# Redesigning a nanobody against a bacterial transcriptional regulator

The target is a transcriptional regulator from Alphaproteobacteria.

Target sequence: MLSGIQIKMARSALDWSLKDLADACGLSEKTIRRLESERMIQSTTVKTLTLVKSTLEAAGIEFLGTPDDRPGIRIGRPSSKCE

Starting nanobody, numbered sequentially along the chain: QVQLVESGGGLVQAGGTLKLSCAASGSISSFIALAWYRQAPGKQRELVASIGIHGGAIYADSVKGRFTISKDNAENTLYLRMNSLKPEDTAVYYCKAKYLFGGVRENYWGQGTQVTVSS

Computed backbone of the complex, before any changes:
């Protein structure tokens, strides 16, 4: 479970624009903007949240906490799966 | 540093099918996104389709249902299958790859391949 602020934190830490994240996920900018505005992202489609989360994780982000308990990120090394 | 080479363009009758290829000189799995753009005479270059790291795809409204973007990481090749072609699809089609890791921001473009759809 992620909050919109955690996605925005992750994207900012990577120096990615909304468009960069949208491109990486194969989603629209509108979809990313909507997700970032939600305090607690509802799993209305598991596929969309999974795409965003896994994309950011592949780029080196580790998500910490929950929307209600110290939501955060840790910056790590990009995944070698991109090889 | 990475080179992209498009192929598969040509002349086709309206209603026809073409498959474009974009061969990369390096691993395409290194890019956050791969895309096809097109530019018709006298017009701005426009996005046709984009494919992300995990295969999620986005299409321009004008091509939805007719075009399919795909990639083959093992072959380092991006594809665009174009069905039900119309004269308005006539353009030079460009391959684009976006790299955005470790603070490095790079966009790579191919030289383009001409697609001409006759009525």
């Amino acid at each position: 479970m992620l909050s919109g602020i955690q996605i925005k934190m992750a994207r900012s830490a990577l120096d990615w624009s909304l468009k960069d994240l949208a491109d990486a996920c194969g989603l629209s900018e509108k979809t990313i903007r909507r997700l970032e505005s939600e305090r607690m992202i509802q799993s209305t489609t598991v596929k969309t949240l999974t795409l965003v989360k896994s994309t950011l994780e592949a780029a080196g982000i580790e998500f910490l906490g929950t929307p209600d308990d110290r939501p955060g990120i840790r910056i790590g090394r990009p995944s070698s799966k991109c090889e | 540093q990475v080179q992209l080479v498009e192929s598969g363009g040509g002349l086709v009758q309206a209603g026809g099918t073409l498959k474009l290829s974009c061969a990369a000189s390096g691993s395409i799995s290194s890019f956050i996104a791969l895309a096809w753009y097109r530019q018709a005479p006298g017009k701005q270059r426009e996005l046709v389709a984009s494919i992300g790291i995990h295969g999620g795809a986005i299409y321009a409204d004008s091509v939805k249902g007719r075009f399919t973007i795909s990639k083959d990481n093992a072959e380092n090749t991006l594809y665009l299958r174009m069905n039900s072609l119309k004269p308005e699809d006539t353009a030079v089609y460009y391959c684009k790859a976006k790299y955005l890791f470790g603070g490095v921001r790079e966009n790579y473009w191919g030289q383009g391949t001409q697609v001409t759809v006759s009525s």

All structures and effects on binding are computed rather than measured, and each outcome reflects how a predicted interface is rated.

## 1. Ile53Met

Ile53Met, in the binder's CDR2 loop, comes out ahead in the prediction and becomes the parent. Both residues form a backbone-to-backbone hydrogen bond with target Ala24, but methionine also packs against that alanine and target Cys82. Its longer, flexible side chain probably reaches surface that branched isoleucine cannot.

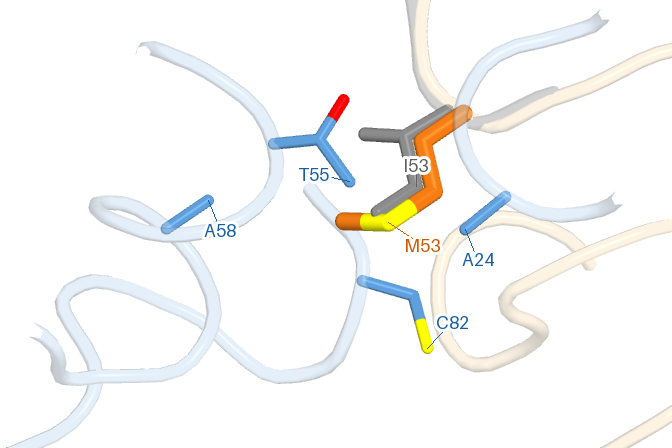
Ile53Met, with the old side chain in gray, the new one in orange, and target Ala24, Thr55, Ala58 and Cys82 in blue. The close-ups each come from a single predicted structure, whose polar contacts are dashed; the text follows the consensus of the predictions, so the two can differ.

## 2. Ile32Phe and Ile51Val

Pairing Ile32Phe in CDR1 with Ile51Val in CDR2 gives a much poorer predicted binder. In the parent, Ile32 lies against target Trp16, Asp20 and Ala24, while Ile51 only grazes target Asp23. The new design cannot be placed reliably on the target. Phenylalanine may be too bulky, but the effects of the two replacements cannot be separated, and neither is kept.

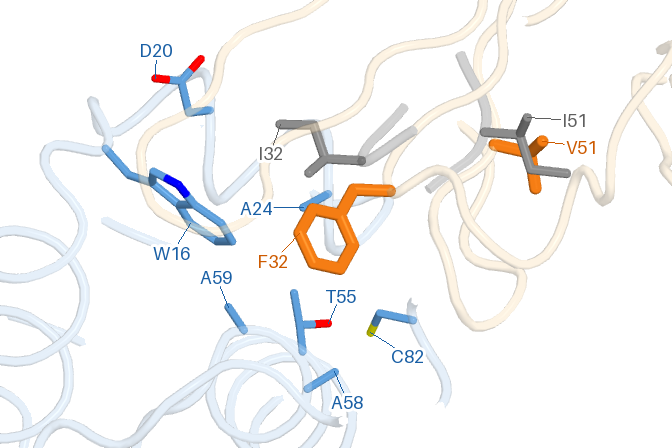
Ile32Phe and Ile51Val, with target residues including Trp16, Asp20 and Ala24.

## 3. Leu100Ala and Gly102Arg

The design with Leu100Ala and Gly102Arg, both in CDR3, is superior by the score and becomes the parent. Alanine retains the backbone hydrogen bond to target Trp16 but gives up leucine's packing against Trp16 and Asp20. Binder position 102 makes no consistent contact before or after. The contacts do not explain the gain, which belongs to the pair.

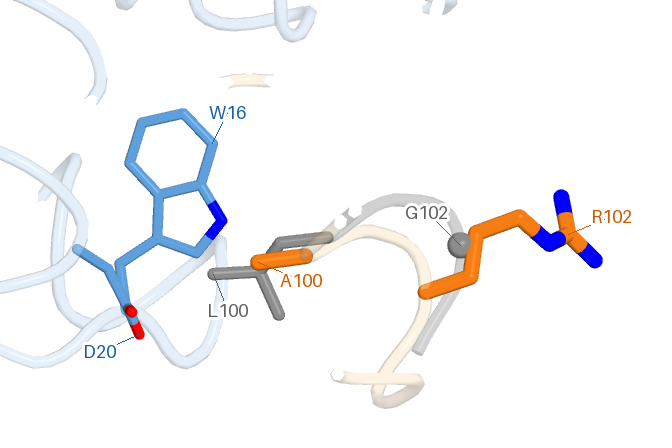
Leu100Ala and Gly102Arg, with target Trp16 and Asp20.

## 4. Ile58Val

Ile58Val in CDR2 comes out about level in the prediction, so the parent stays. Isoleucine rests on target Leu27 and Ser28, whereas the shorter valine rests on Gly26 and Leu27. This target loop seems to accept either branched side chain.

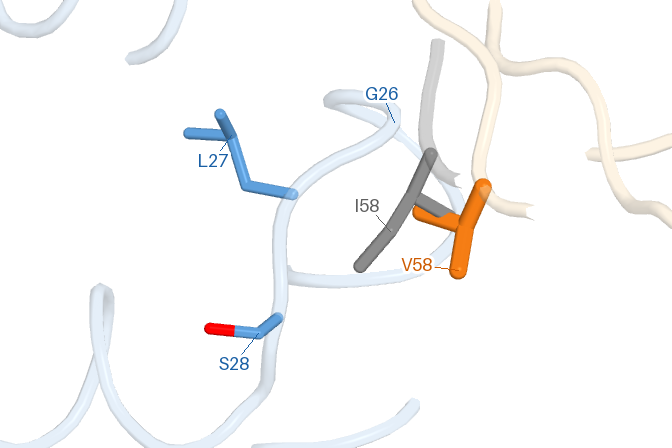
Ile58Val, with target Gly26, Leu27 and Ser28.

## 5. Met53Ile

The reversal Met53Ile falls behind in the prediction, and methionine is retained. The backbone hydrogen bond to target Ala24 survives, but the packing against that residue disappears. As in design 1, the side chain appears to add something beyond what the backbone supplies.

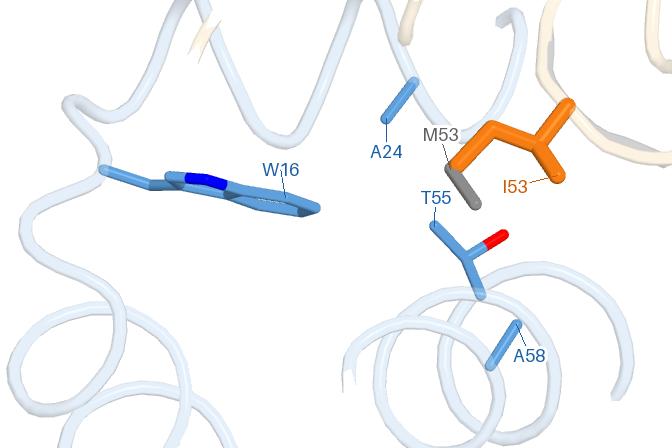
Met53Ile, with target Trp16, Ala24, Thr55 and Ala58.

## 6. Ala33Leu and Met53Phe

Together, Ala33Leu in CDR1 and Met53Phe in CDR2 make a poorer predicted binder and are dropped. Leucine touches target Asp23, as alanine does. Phenylalanine preserves the contacts with target Ala24 and adds Ala58, but binder His54 loses its hydrogen bond to the backbone of target Ser54. Extra bulk at either position may shift CDR2.

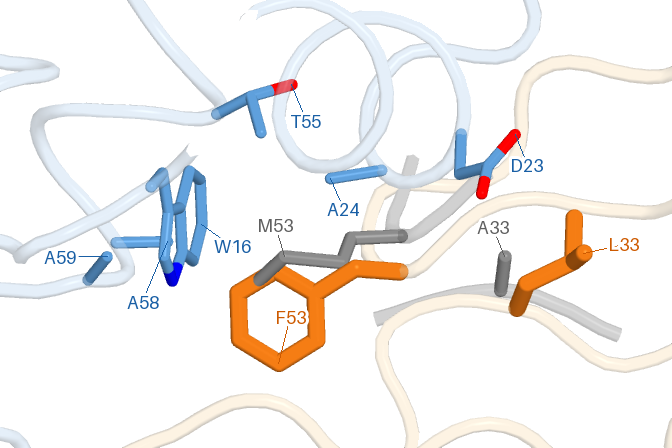
Ala33Leu and Met53Phe, with target residues including Asp23, Ala24 and Ala58.

## 7. His54Val

With His54Val in CDR2, the design comes out far ahead in the prediction and becomes the parent. Histidine hydrogen-bonds to the backbone of target Ser54 and packs against Ser54 and Thr55. Valine keeps only the Ser54 packing, yet the neighboring binder Met53 now reaches target Thr55, Ala58 and Ala59. The smaller residue plausibly lets methionine settle against this helix, a fit worth more than the lost hydrogen bond.

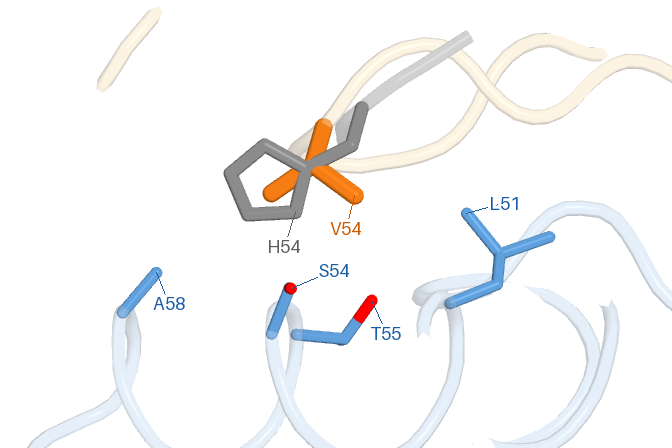
His54Val, with target Leu51, Ser54, Thr55 and Ala58.

## 8. Met53Phe

Met53Phe, now made alone, is inferior by the score and is not kept. Phenylalanine meets the same target residues as methionine (Ala24, Thr55, Ala58 and Ala59), and binder Val54 and Ile58 even gain packing. The contacts thus leave the loss unexplained, though a rigid ring may fit less comfortably than a flexible chain.

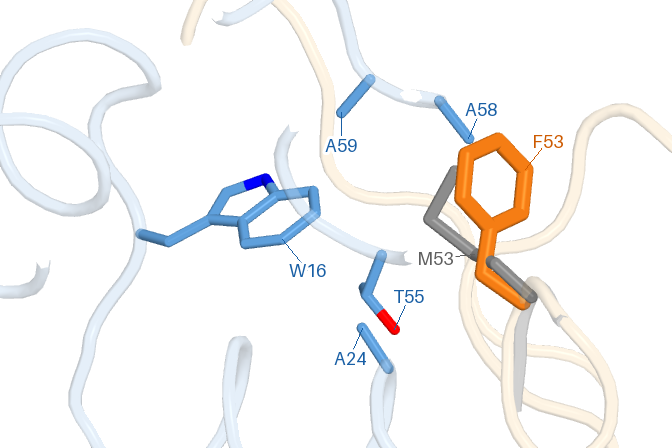
Met53Phe, with target Trp16, Ala24, Thr55, Ala58 and Ala59.

## 9. Gly56Leu

Gly56Leu in CDR2 yields a much poorer predicted binder, leaving the parent unchanged. Glycine only skims target Cys25, Gly26 and Leu51. Leucine packs against target Leu51, while binder Ile58 shifts from target Ser28 to Gly26. A side chain here may crowd the interface or distort the binder's loop.

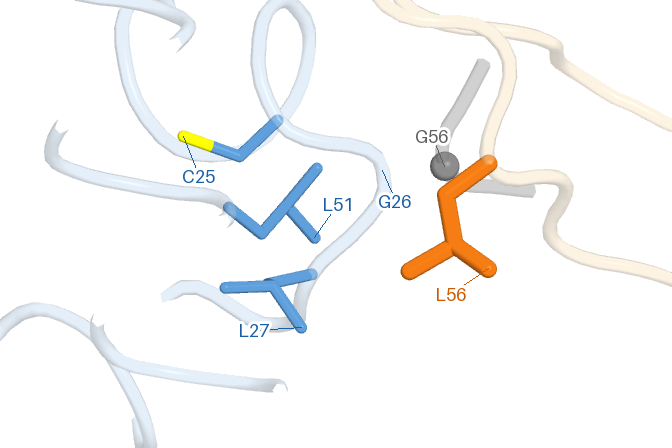
Gly56Leu, with target Cys25, Gly26, Leu27 and Leu51.

## 10. Arg105Tyr

The CDR3 replacement Arg105Tyr lands far behind in the prediction and is discarded. Arginine forms a salt bridge with target Asp20. Tyrosine lies against Asp20 and hydrogen-bonds to the backbone of target Asp15, but offers no positive charge. Among other shifts, binder Met53 loses target Ala58 and Ala59, while binder Ile32 gains a backbone hydrogen bond with target Ala24. The new contacts apparently cannot make up for the lost charge pair and methionine packing.

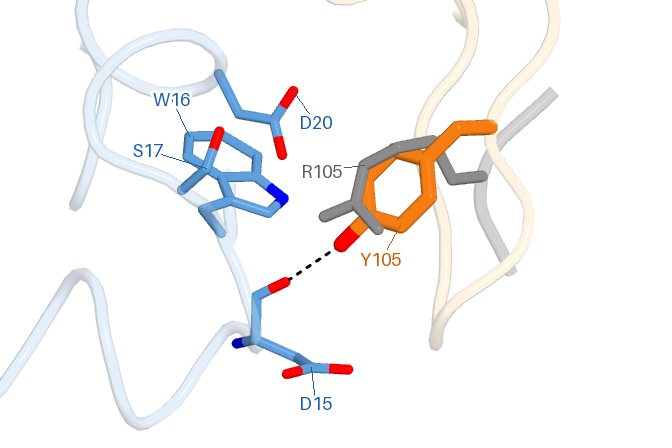
Arg105Tyr, with target Asp15, Trp16, Ser17 and Asp20.

## 11. Gly52Lys

By the score, Gly52Lys in CDR2 is greatly inferior, and glycine stays. Gly52 lightly brushes the target from Asp23 to Gly26. With lysine, no dependable arrangement of the complex emerges, perhaps because a long, charged side chain has no room there.

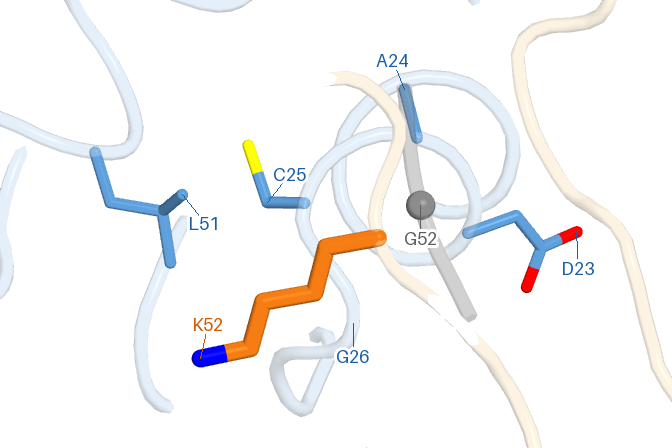
Gly52Lys, with target Asp23, Ala24, Cys25, Gly26 and Leu51.

## 12. Gly56Pro

Gly56Pro trails the parent by a wide margin in the prediction and is set aside. Like leucine, proline turns glycine's glancing contact with target Leu51 into packing, and binder Ile58 again moves from target Ser28 to Gly26. Proline adds bulk and restricts the backbone, and either could disturb the loop.

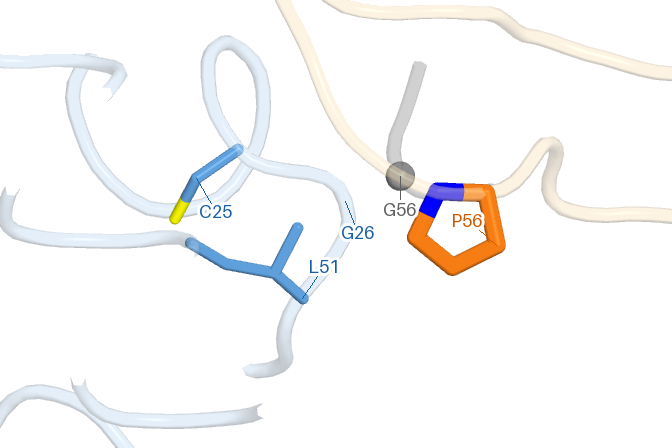
Gly56Pro, with target Cys25, Gly26 and Leu51.

## 13. Ile58Lys

Ile58Lys leaves predicted binding about the same and is not adopted. Isoleucine packs against target Ser28, while lysine makes only faint contact with Gly26, Leu27 and Ser28. Taken with the valine result, this suggests that binder position 58 contributes little.

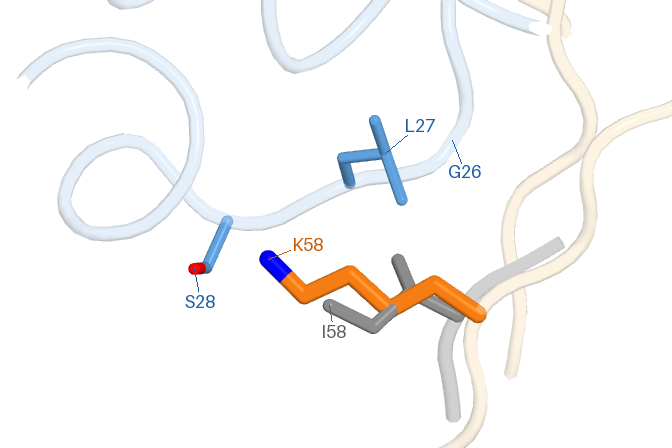
Ile58Lys, with target Gly26, Leu27 and Ser28.

## 14. Met53Arg

The Met53Arg design is a far poorer predicted binder, so methionine remains. Arginine holds the backbone hydrogen bond to target Ala24 but loses the packing against Ala24, Thr55, Ala58 and Ala59. Binder Phe101 also parts from target Trp16. A charged group probably suits the alanine-rich patch badly, since burying it means shedding water with little in return.

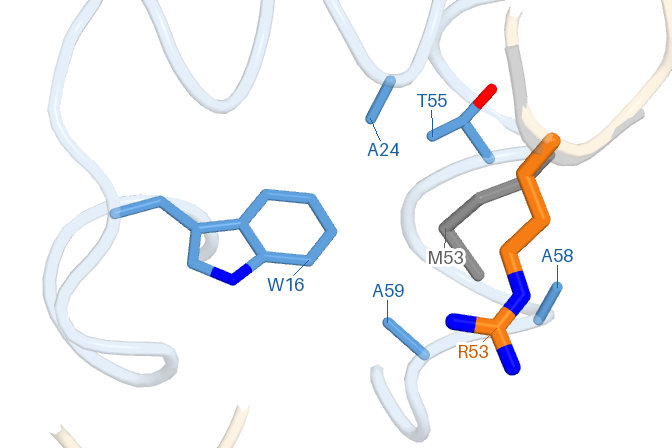
Met53Arg, with target Trp16, Ala24, Thr55, Ala58 and Ala59.

## 15. Gly56Thr

Gly56Thr comes out far behind in the prediction and is dropped. Threonine presses on target Gly26 and Leu51, which glycine only skims, and binder Ile58 trades target Ser28 for Gly26. Even a modest polar side chain is costly, which argues against hydrophobicity as the cause of the earlier losses here.

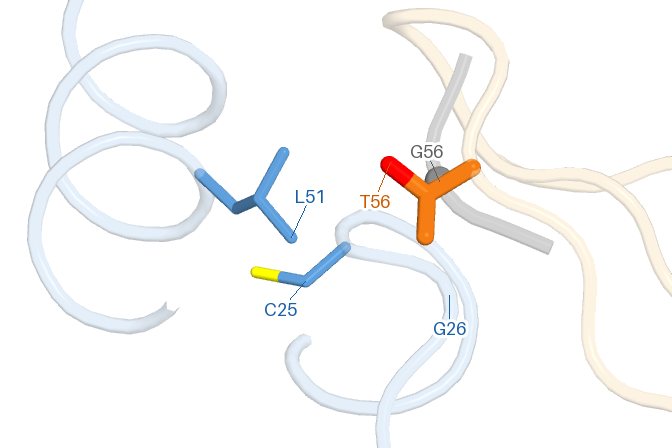
Gly56Thr, with target Cys25, Gly26 and Leu51.

## 16. Gly56Tyr

With Gly56Tyr, the design is far inferior by the score, and the parent stands. In place of glycine's light touch, tyrosine packs against target Gly26, Leu27 and Leu51. Aliphatic, cyclic, polar and aromatic residues all fare alike, suggesting that glycine's small size or backbone freedom is what matters.

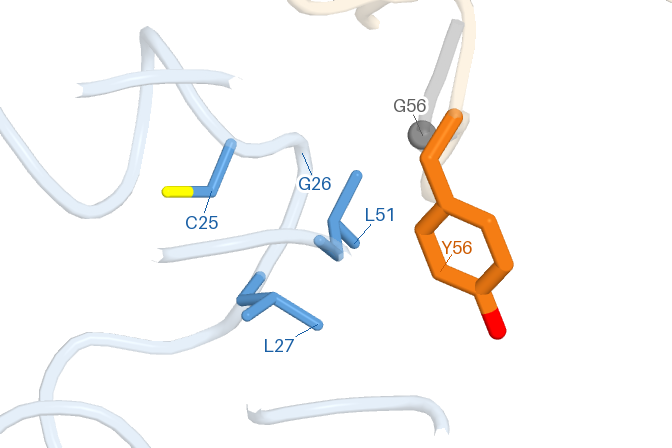
Gly56Tyr, with target Cys25, Gly26, Leu27 and Leu51.

## 17. Val54His and Ala100Ile

Combining Val54His in CDR2 with Ala100Ile in CDR3 produces a much poorer predicted binder, and neither is kept. Histidine touches target Thr55 instead of Ser54, and binder Met53 loses target Thr55, Ala58 and Ala59. Isoleucine packs against target Trp16 and Asp20 but lacks alanine's backbone hydrogen bond to Trp16. The change at Met53 mirrors design 7, although either replacement could contribute to the loss.

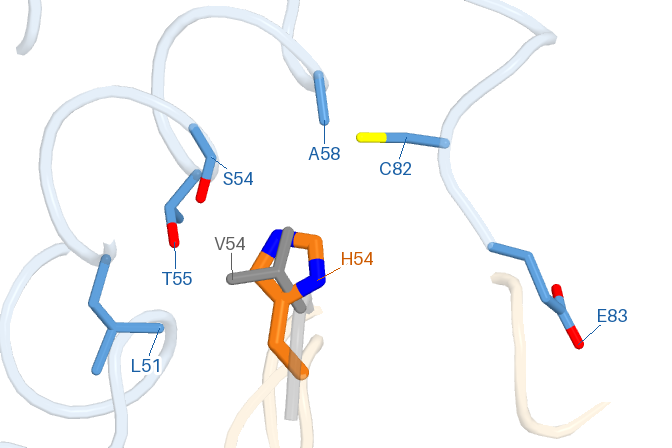
Val54His, with target residues including Leu51, Ser54, Thr55 and Ala58.

## What the target wants from a binder

Design 7 is the best overall, carrying Ile53Met, His54Val, Leu100Ala and Gly102Arg. It is a far better predicted binder than the starting nanobody, and its interface is modelled with confidence.

Final sequence: QVQLVESGGGLVQAGGTLKLSCAASGSISSFIALAWYRQAPGKQRELVASIGMVGGAIYADSVKGRFTISKDNAENTLYLRMNSLKPEDTAVYYCKAKYAFRGVRENYWGQGTQVTVSS

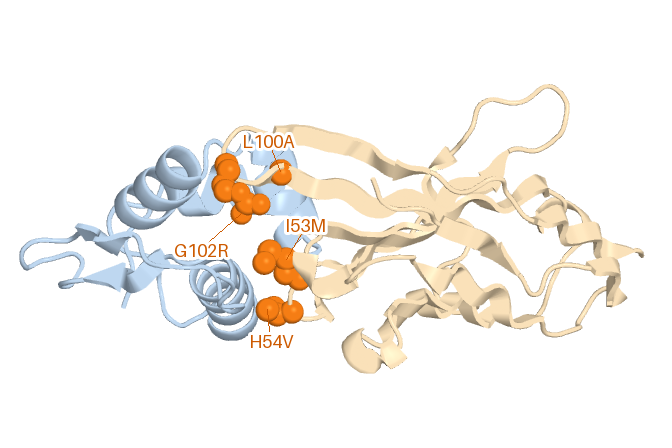
The final complex, with the target in pale blue, the binder in pale orange and the side chains that differ from the start as orange spheres.

The predictions favor a flexible, nonpolar methionine at binder position 53, spread over target Ala24, Thr55, Ala58 and Ala59, with a compact valine beside it at 54. They also favor glycine at binder positions 52 and 56, where CDR2 skims the target. Binder position 58 is tolerant, accepting isoleucine, valine or lysine.

In CDR3, the predictions favor positive charge facing the target's aspartates. Binder Arg105 pairs with target Asp20, and binder Lys98, never varied, pairs with Asp20 and Asp23. Binder Ala100 and Phe101 engage target Trp16, while Ile32 and Ala33 in CDR1 add nonpolar packing, although no design isolates their roles.

The predictions argue against isoleucine, phenylalanine or arginine at binder position 53, histidine at 54, side chains in place of the two glycines, and trading Arg105 for tyrosine. Added contacts alone are a poor guide, since several designs gain packing and still fall behind.